The target is a VOC family protein from an unclassified Methanosarcina.

Target sequence: MYIIEDMTHVMIFVKDYNEALDFYTNKLGFVKVTDVIPTPGWRFLSVAPKGQGTEIILHMPNATIEGEAETQMETELIGKTPALMFKVDDCKKTCDELRSKGVMIIEEPFSAPYGIQALIVDLYGNPLWLIEHPK

Starting minibinder: GEAEVEAFLQGDQDDPEYKAKVENAKQFSNDELLLFLPVFLSTGMLGSEYGQMGFRAFAAVIVEHAEKDPKYKADEEAARRNLAAALRKINQ

Computed backbone of the complex, before any changes:
């Protein structure tokens, strides 16, 4: 019997909703999953890789709805999210496409025991690992 | 305790801003509202009275649904557990 099954959401802190949404959708190819205003002052915005169940919540710290100390603490976390890892079908081709869209490649595709890996960064410098598993 | 949770939930029922937040929250399903509650617990949004009012409104809508239809009893229980967690966070 499993106690924990799936991860439903992860959260990253962002500086601007529209800039983050543009990067993750138009440059990384993710889809917007939820975009609503549950209460004035808070936009609940999430994205996910196409076909993926786990959503990334893009949360902009906002002193209007949050405490000032909490807002400052969350703002300081922008760009400091530990690496998220994503499966890709073809790591070299994916990196070529991402590069053509201006995405920074930190580690070009290389062979490792689990397949071909590459490291990119998002618009804030958060590391994102791309992993092509062996066929 | 349960008394503190109920008092928090009952807040200022006559506050026009609270009433507006409740009306806005009614457009969302219980499943959506039950997702928003832990996001408040995981961020700084309980750090202001404005944010607390929004949280209270989400929970109040779920409770109202359960008052009208017993099939939402489990949703109400989840909302009340989130209210208890919120009070512990606010009081720390």
């Amino acid at each position: 019997m499993y106690i924990i099954e799936d991860m439903t959401h992860v959260m990253i802190f962002v500086k601007d909703y529209n800039e983050a949404l543009d990067f993750y959708t138009n440059k990384l190819g993710f889809v917007k999953v939820t975009d609503v205003i549950p209460t004035p002052g808070w936009r609940f915005l999430s994205v996910a890789p196409k076909g993926q169940g786990t959503e990334i919540i893009l949360h902009m710290p906002n002193a209007t709805i949050e405490g000032e100390a909490e807002t400052q603490m969350e703002t300081e976390l922008i760009g400091k999210t530990p690496a998220l890892m994503f499966k890709v079908d073809d790591c070299k081709k994916t990196c070529d496409e991402l590069r053509s869209k201006g995405v920074m490649i930190i580690e070009e595709p290389f062979s490792a025991p689990y397949g071909i890996q590459a490291l990119i960064v998002d618009l804030y410098g958060n590391p994102l690992w791309l992993i092509e598993h062996p066929k | 305790g349960e008394a503190e949770v109920e008092a928090f939930l009952q807040g200022d029922q006559d506050d026009p801003e609270y009433k507006a937040k409740v009306e806005n929250a009614k457009q969302f399903s219980n499943d959506e509202l039950l997702l928003f509650l832990p996001v408040f617990l995981s961020t700084g949004m309980l750090g202001s009275e404005y944010g607390q009012m929004g949280f209270r409104a989400f929970a109040a809508v779920i409770v109202e649904h359960a008052e009208k239809d017993p099939k939402y009893k489990a949703d109400e229980e989840a909302a009340r557990r989130n209210l208890a967690a919120a009070l512990r966070k606010i009081n720390q």

Every structure and effect on binding described here comes from computation, not from an experiment.

## Mutant 1

Do F36L and F40K help or hurt?

Result: They hurt predicted binding badly.

In the starting design, our first template, the binder's F36 rests against target P38, W42 and F44, and its F40 against target W42 and I65. The mutant cannot be placed reliably. Shrinking one side chain and charging the other probably suits this greasy patch poorly.

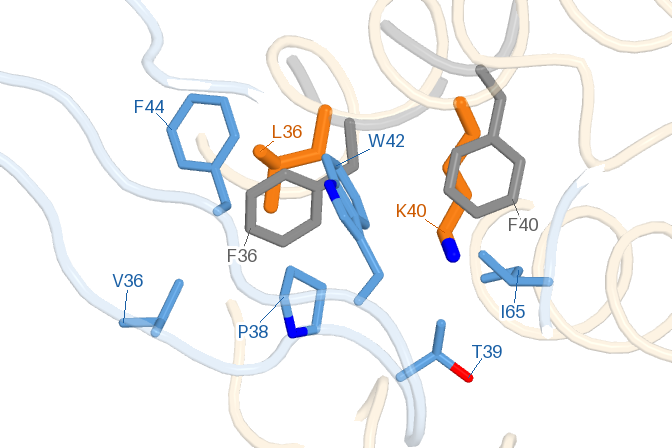
F36L and F40K, overlaid on the template's pose near target P38, W42 and F44, with old side chains gray, new ones orange and target residues blue. Only one of the repeated predictions is pictured each time, with dashes for its possible hydrogen bonds; the text follows the consensus of the predictions, so the two can differ.

## Mutant 2

Do F28H and M45W weaken or strengthen binding?

Result: They are predicted to weaken it sharply.

The binder's F28 covers target V36 and P38, while its M45 fits among target W42, H59, I65 and E66. No trustworthy pose emerges. Histidine is more polar and tryptophan much bulkier, so either could be responsible.

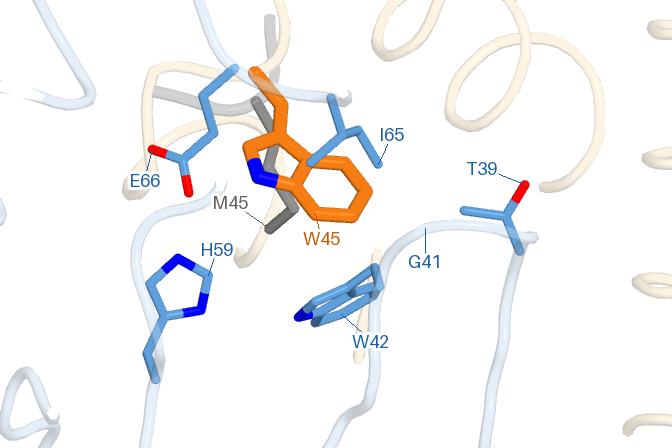
M45W, overlaid on the template's pose near target W42, H59, I65 and E66.

## Mutant 3

Do N24I, F40T, T43K and G47H strengthen the binder's hold?

Result: No, modelled binding gets much weaker.

Isoleucine cannot keep binder N24's hydrogen bonds to the backbone of target I37 and P38, and binder T40 no longer reaches target I65. The new K43 hydrogen-bonds to target H59 and H47 touches target E70, but binder G44 loses its bonds to target G67 and E74. The new contacts apparently cannot repay those losses.

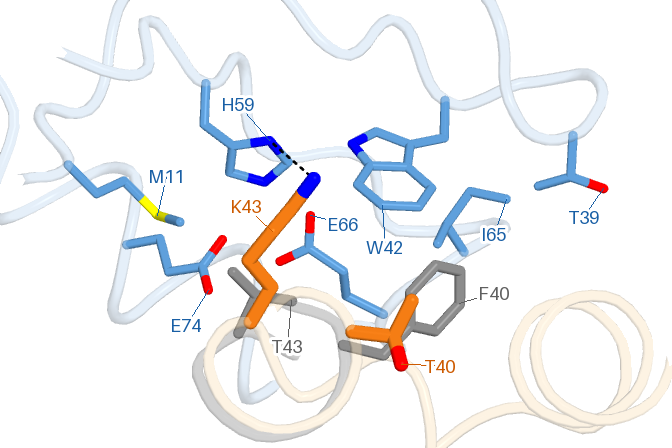
T43K and F40T near target M11, W42 and H59.

## Mutant 4

What's the likely effect of F28L, M45Y, G51S and F58M?

Result: Likely a large loss in binding.

These changes remove the binder's rings from target V36, P38, T39 and W42, and add bulk near target I65. With no dependable pose, the cause stays unclear.

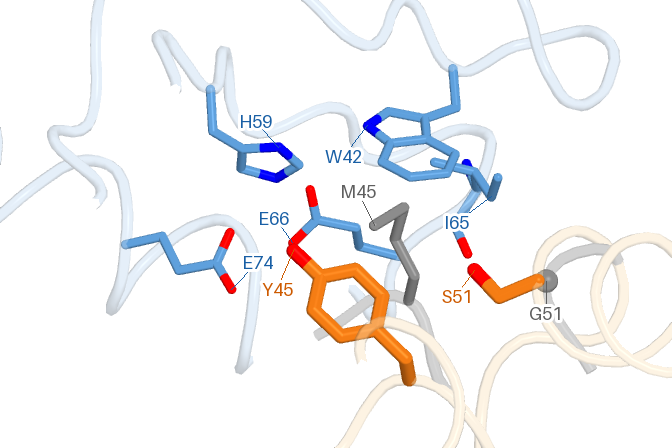
M45Y and G51S, overlaid on the template's pose near target W42, H59 and I65.

## Mutant 5

Do Y50L and G54A help or hurt?

Result: They help predicted binding, and this mutant becomes the template.

The binder gives up Y50's hydrogen bond to the backbone of target P40, and L50 only grazes target T64 and I65. However, A54 now sits against target T39, and binder G44 gains a hydrogen bond to target E66. Alanine also favors a helix more than glycine does, which may contribute, though neither change is tested alone.

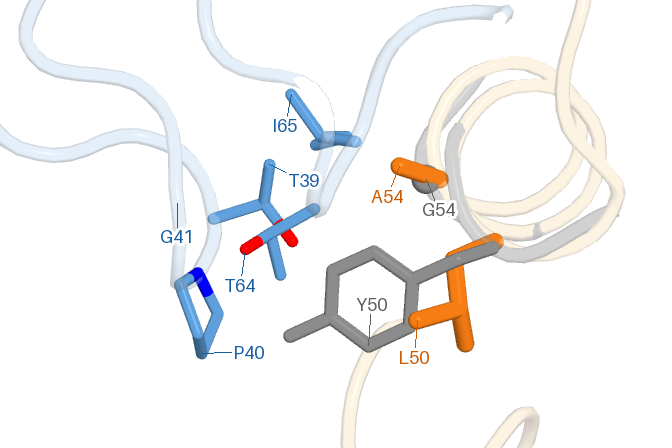
Y50L and G54A near target T39, P40, T64 and I65.

## Mutant 6

Do F28M, T43I, S48K and F58Y weaken or strengthen binding?

Result: They weaken it greatly in the model.

The pose shifts. Binder position 43 leaves target M11 and H59, position 48 loses its hydrogen bond to the backbone of target I65, and L35 leaves target H9 and F44. Binder M28 keeps only target P38, and Y58 trades its packing for a hydrogen bond to that residue's backbone.

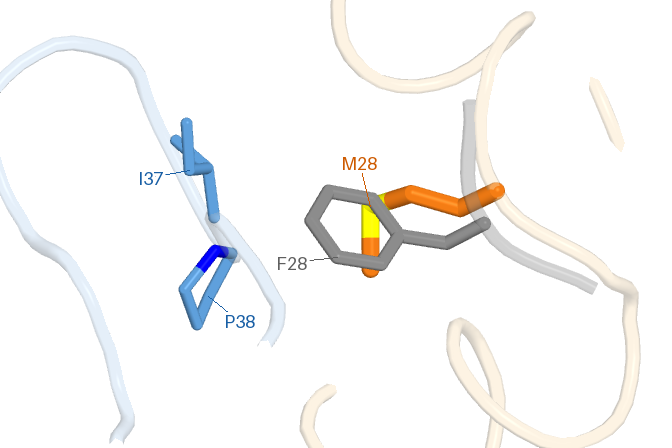
F28M near target I37 and P38, with the old binder overlaid on the new pose.

## Mutant 7

Do K21F, F28K, F36H and G47P tighten the binder's grip?

Result: No, predicted binding falls steeply.

No credible pose is found. The binder's F28 and F36 both cover target V36 and P38, and charged or polar replacements plausibly fit poorly there. K21F also removes a hydrogen bond to target T39, while proline constrains the binder's loop.

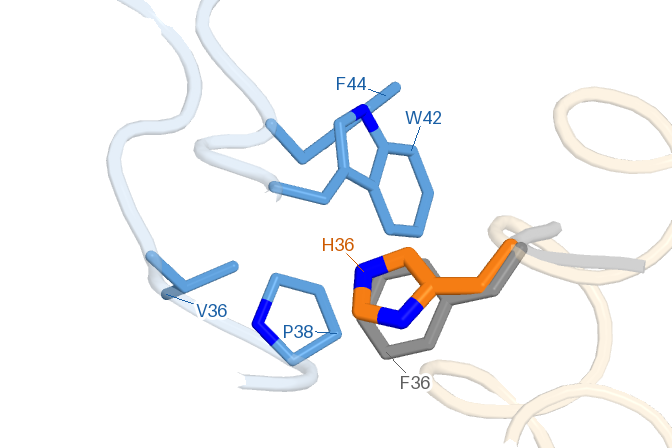
F36H, overlaid on the template's pose near target V36, P38, W42 and F44.

## Mutant 8

What's the likely effect of L35I and F58W?

Result: Likely a major loss in binding.

Binder I35 keeps target F44 but loses H9. Binder W58 retains the packing on target P38, T39 and W42 and even adds a hydrogen bond. Elsewhere, binder G44 loses its backbone bond to target G67. These modest differences do not fully explain the drop.

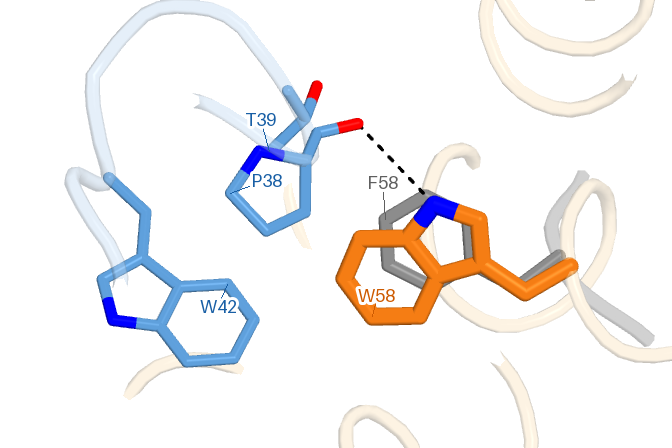
F58W near target P38, T39 and W42.

## Mutant 9

Do T43Q and M45Y help or hurt?

Result: They hurt a great deal, by prediction.

Binder T43 normally meets target M11 and H59, and M45 lies along target W42, I65 and E66. Both replacements are larger, and the pose becomes unreliable, suggesting that this loop has little room to spare.

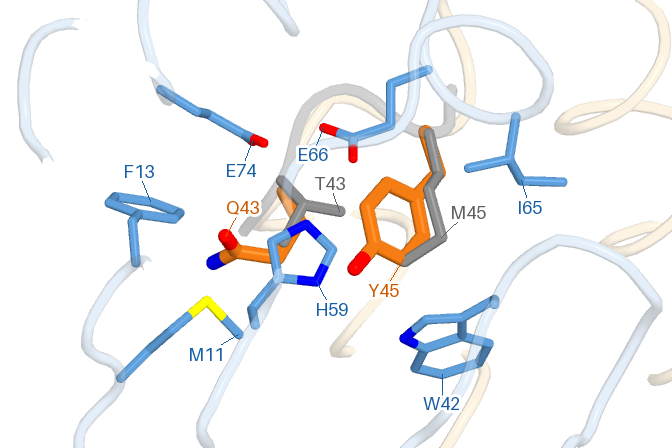
M45Y and T43Q near target M11, W42, H59 and I65.

## Mutant 10

Do F36W, F40Y, T43Y and F58D weaken or strengthen binding?

Result: They are expected to weaken it severely.

The three new aromatics keep their predecessors' partners, but binder D58 lets go of target P38, T39 and W42. Binder F28 also loses target V36, and L35 loses target H9. A charge beside this nonpolar surface may be costly, as may the added bulk.

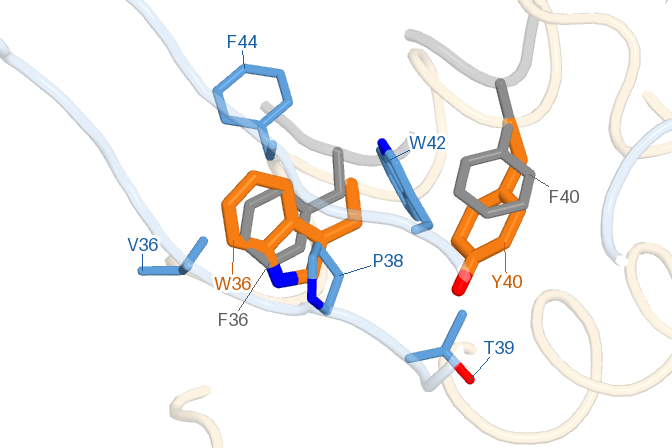
F36W and F40Y near target V36, P38, W42 and F44.

## Mutant 11

Do F28E, V39L, A54N and F58M strengthen the binder's hold?

Result: No, computed binding is far weaker.

The mutant has no convincing pose. It puts an acid where the binder covered target V36 and P38, and enlarges the small side chains facing target W42, F44 and T39. Any of these could spoil the fit.

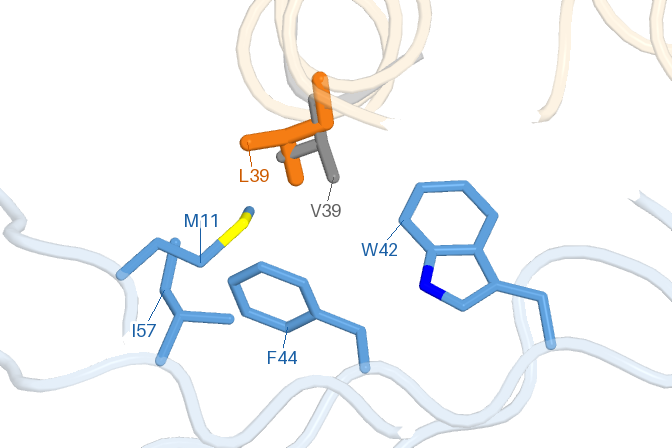
V39L near target M11, W42, F44 and I57.

## Mutant 12

What's the likely effect of F58L and N82S?

Result: Likely a gain in binding, so this is the new template.

Binder L58 keeps target P38 but gives up T39 and W42, and binder K21 loses its hydrogen bond to target T39. Meanwhile, binder V39 reaches target I57 and L50 settles against target T64. A smaller residue at 58 may let the helices seat better, although N82S, which has no lasting target contact, could also contribute.

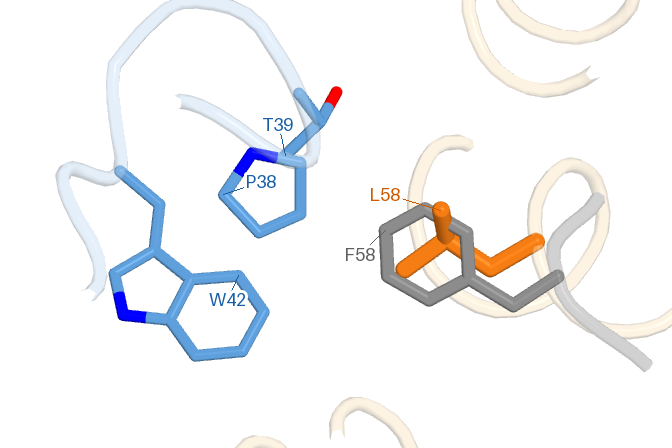
F58L near target P38, T39 and W42.

## Mutant 13

Do Y18H and K21M help or hurt?

Result: Neither. Predicted binding holds steady, and the template stays.

Binder position 18 makes no stable contact either way, and position 21 just skims target T39 and P40 as lysine or methionine. Binder N24 gains a hydrogen bond to the backbone of target I37, without evident benefit.

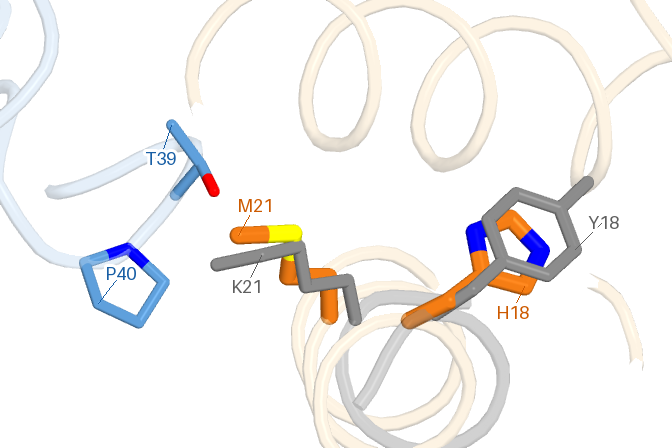
K21M and Y18H, with target T39 and P40.

## Mutant 14

Do L35N and G44P weaken or strengthen binding?

Result: They weaken modelled binding drastically.

Binder G44 makes backbone hydrogen bonds with target E66, G67 and E74. Proline, which has no backbone NH to donate, merely leans on target E66, E70 and E74. The polar N35 also loses target F44, so both changes plausibly cost something.

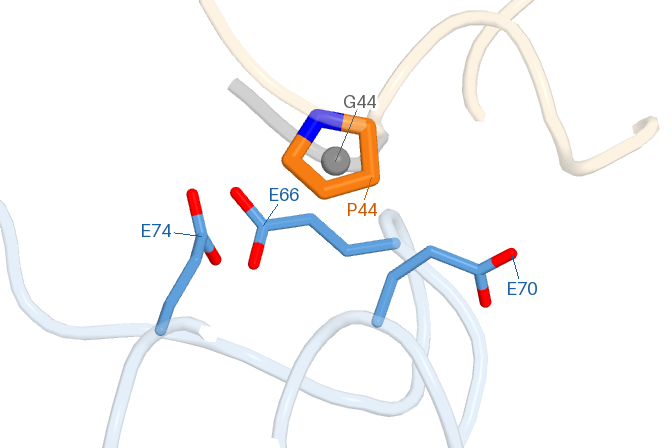
G44P near target E66, E70 and E74.

## Mutant 15

Do K21M, F40L, H65R and E67K strengthen the binder's hold?

Result: Yes, predicted binding strengthens, and all four enter the template.

Binder L40 keeps the nonpolar contact with target W42. Binder L50 now packs against target I65, and N24 again bonds to the backbone of target I37. K21M made little difference alongside Y18H, and binder positions 65 and 67 make no persistent target contact, so the source of the gain is uncertain.

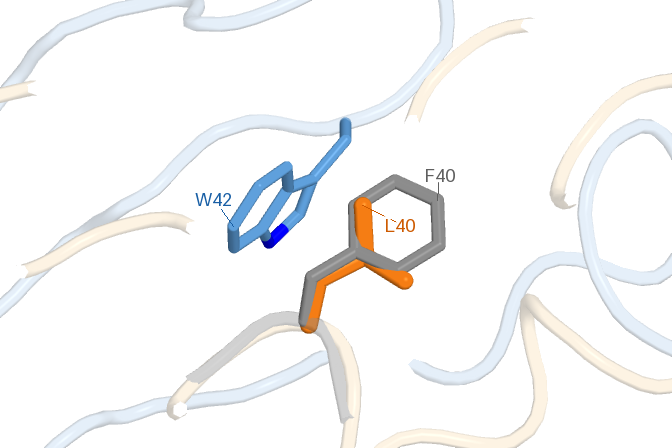
F40L beside target W42.

## Mutant 16

What's the likely effect of F36L and L50H?

Result: Likely a loss in binding.

Binder L36 still touches target P38, W42 and F44, but cannot reach V36. Binder H50 keeps target I65 and loses T64, while F28 loses target I37. Thinner nonpolar coverage probably explains the decline.

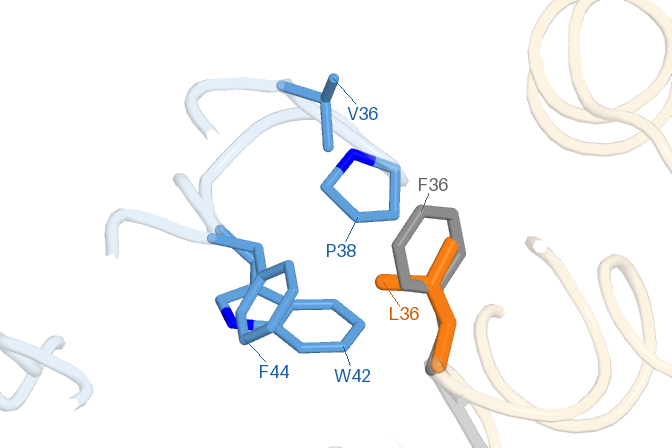
F36L near target V36, P38, W42 and F44.

## What this target wants

The best design is mutant 15, predicted to bind far better than the start, with a confidently modelled interface. It carries K21M, F40L, Y50L, G54A, F58L, H65R, E67K and N82S.

Final sequence: GEAEVEAFLQGDQDDPEYKAMVENAKQFSNDELLLFLPVLLSTGMLGSELGQMAFRALAAVIVERAKKDPKYKADEEAARRSLAAALRKINQ

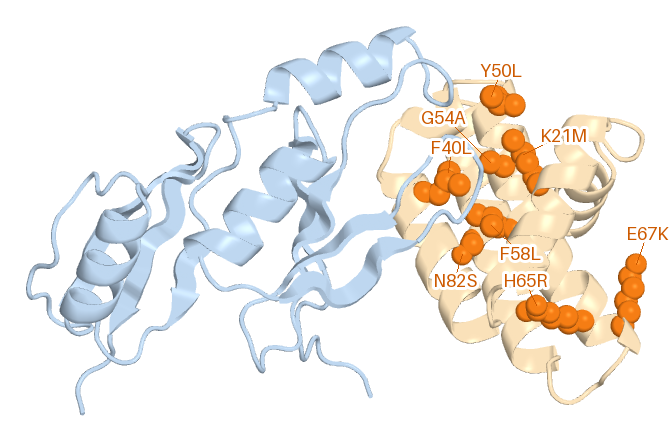
The final complex, with the target pale blue, the binder pale orange and side chains that differ from the start as orange spheres.

The predictions favor close nonpolar coverage of target V36, P38, W42 and F44. On the binder, that means phenylalanine at 28 and 36, supported by L35 and V39. Bigger is not always better: the best design has leucine in place of aromatics at 40, 50 and 58, with a small alanine at 54 against target T39.

They also favor preserving the binder's loop: compact T43 against target M11 and H59, G44 for backbone bonds to target E66, G67 and E74, and flexible M45 against target W42 and I65. Binder S48 and N24 supply short polar side chains that bond to the target's backbone.

The modelled losses argue against charges on the nonpolar patch, bulky residues at binder positions 43 and 45, and proline at 44. Since every mutant combines changes, these preferences are inferences rather than verdicts on single residues.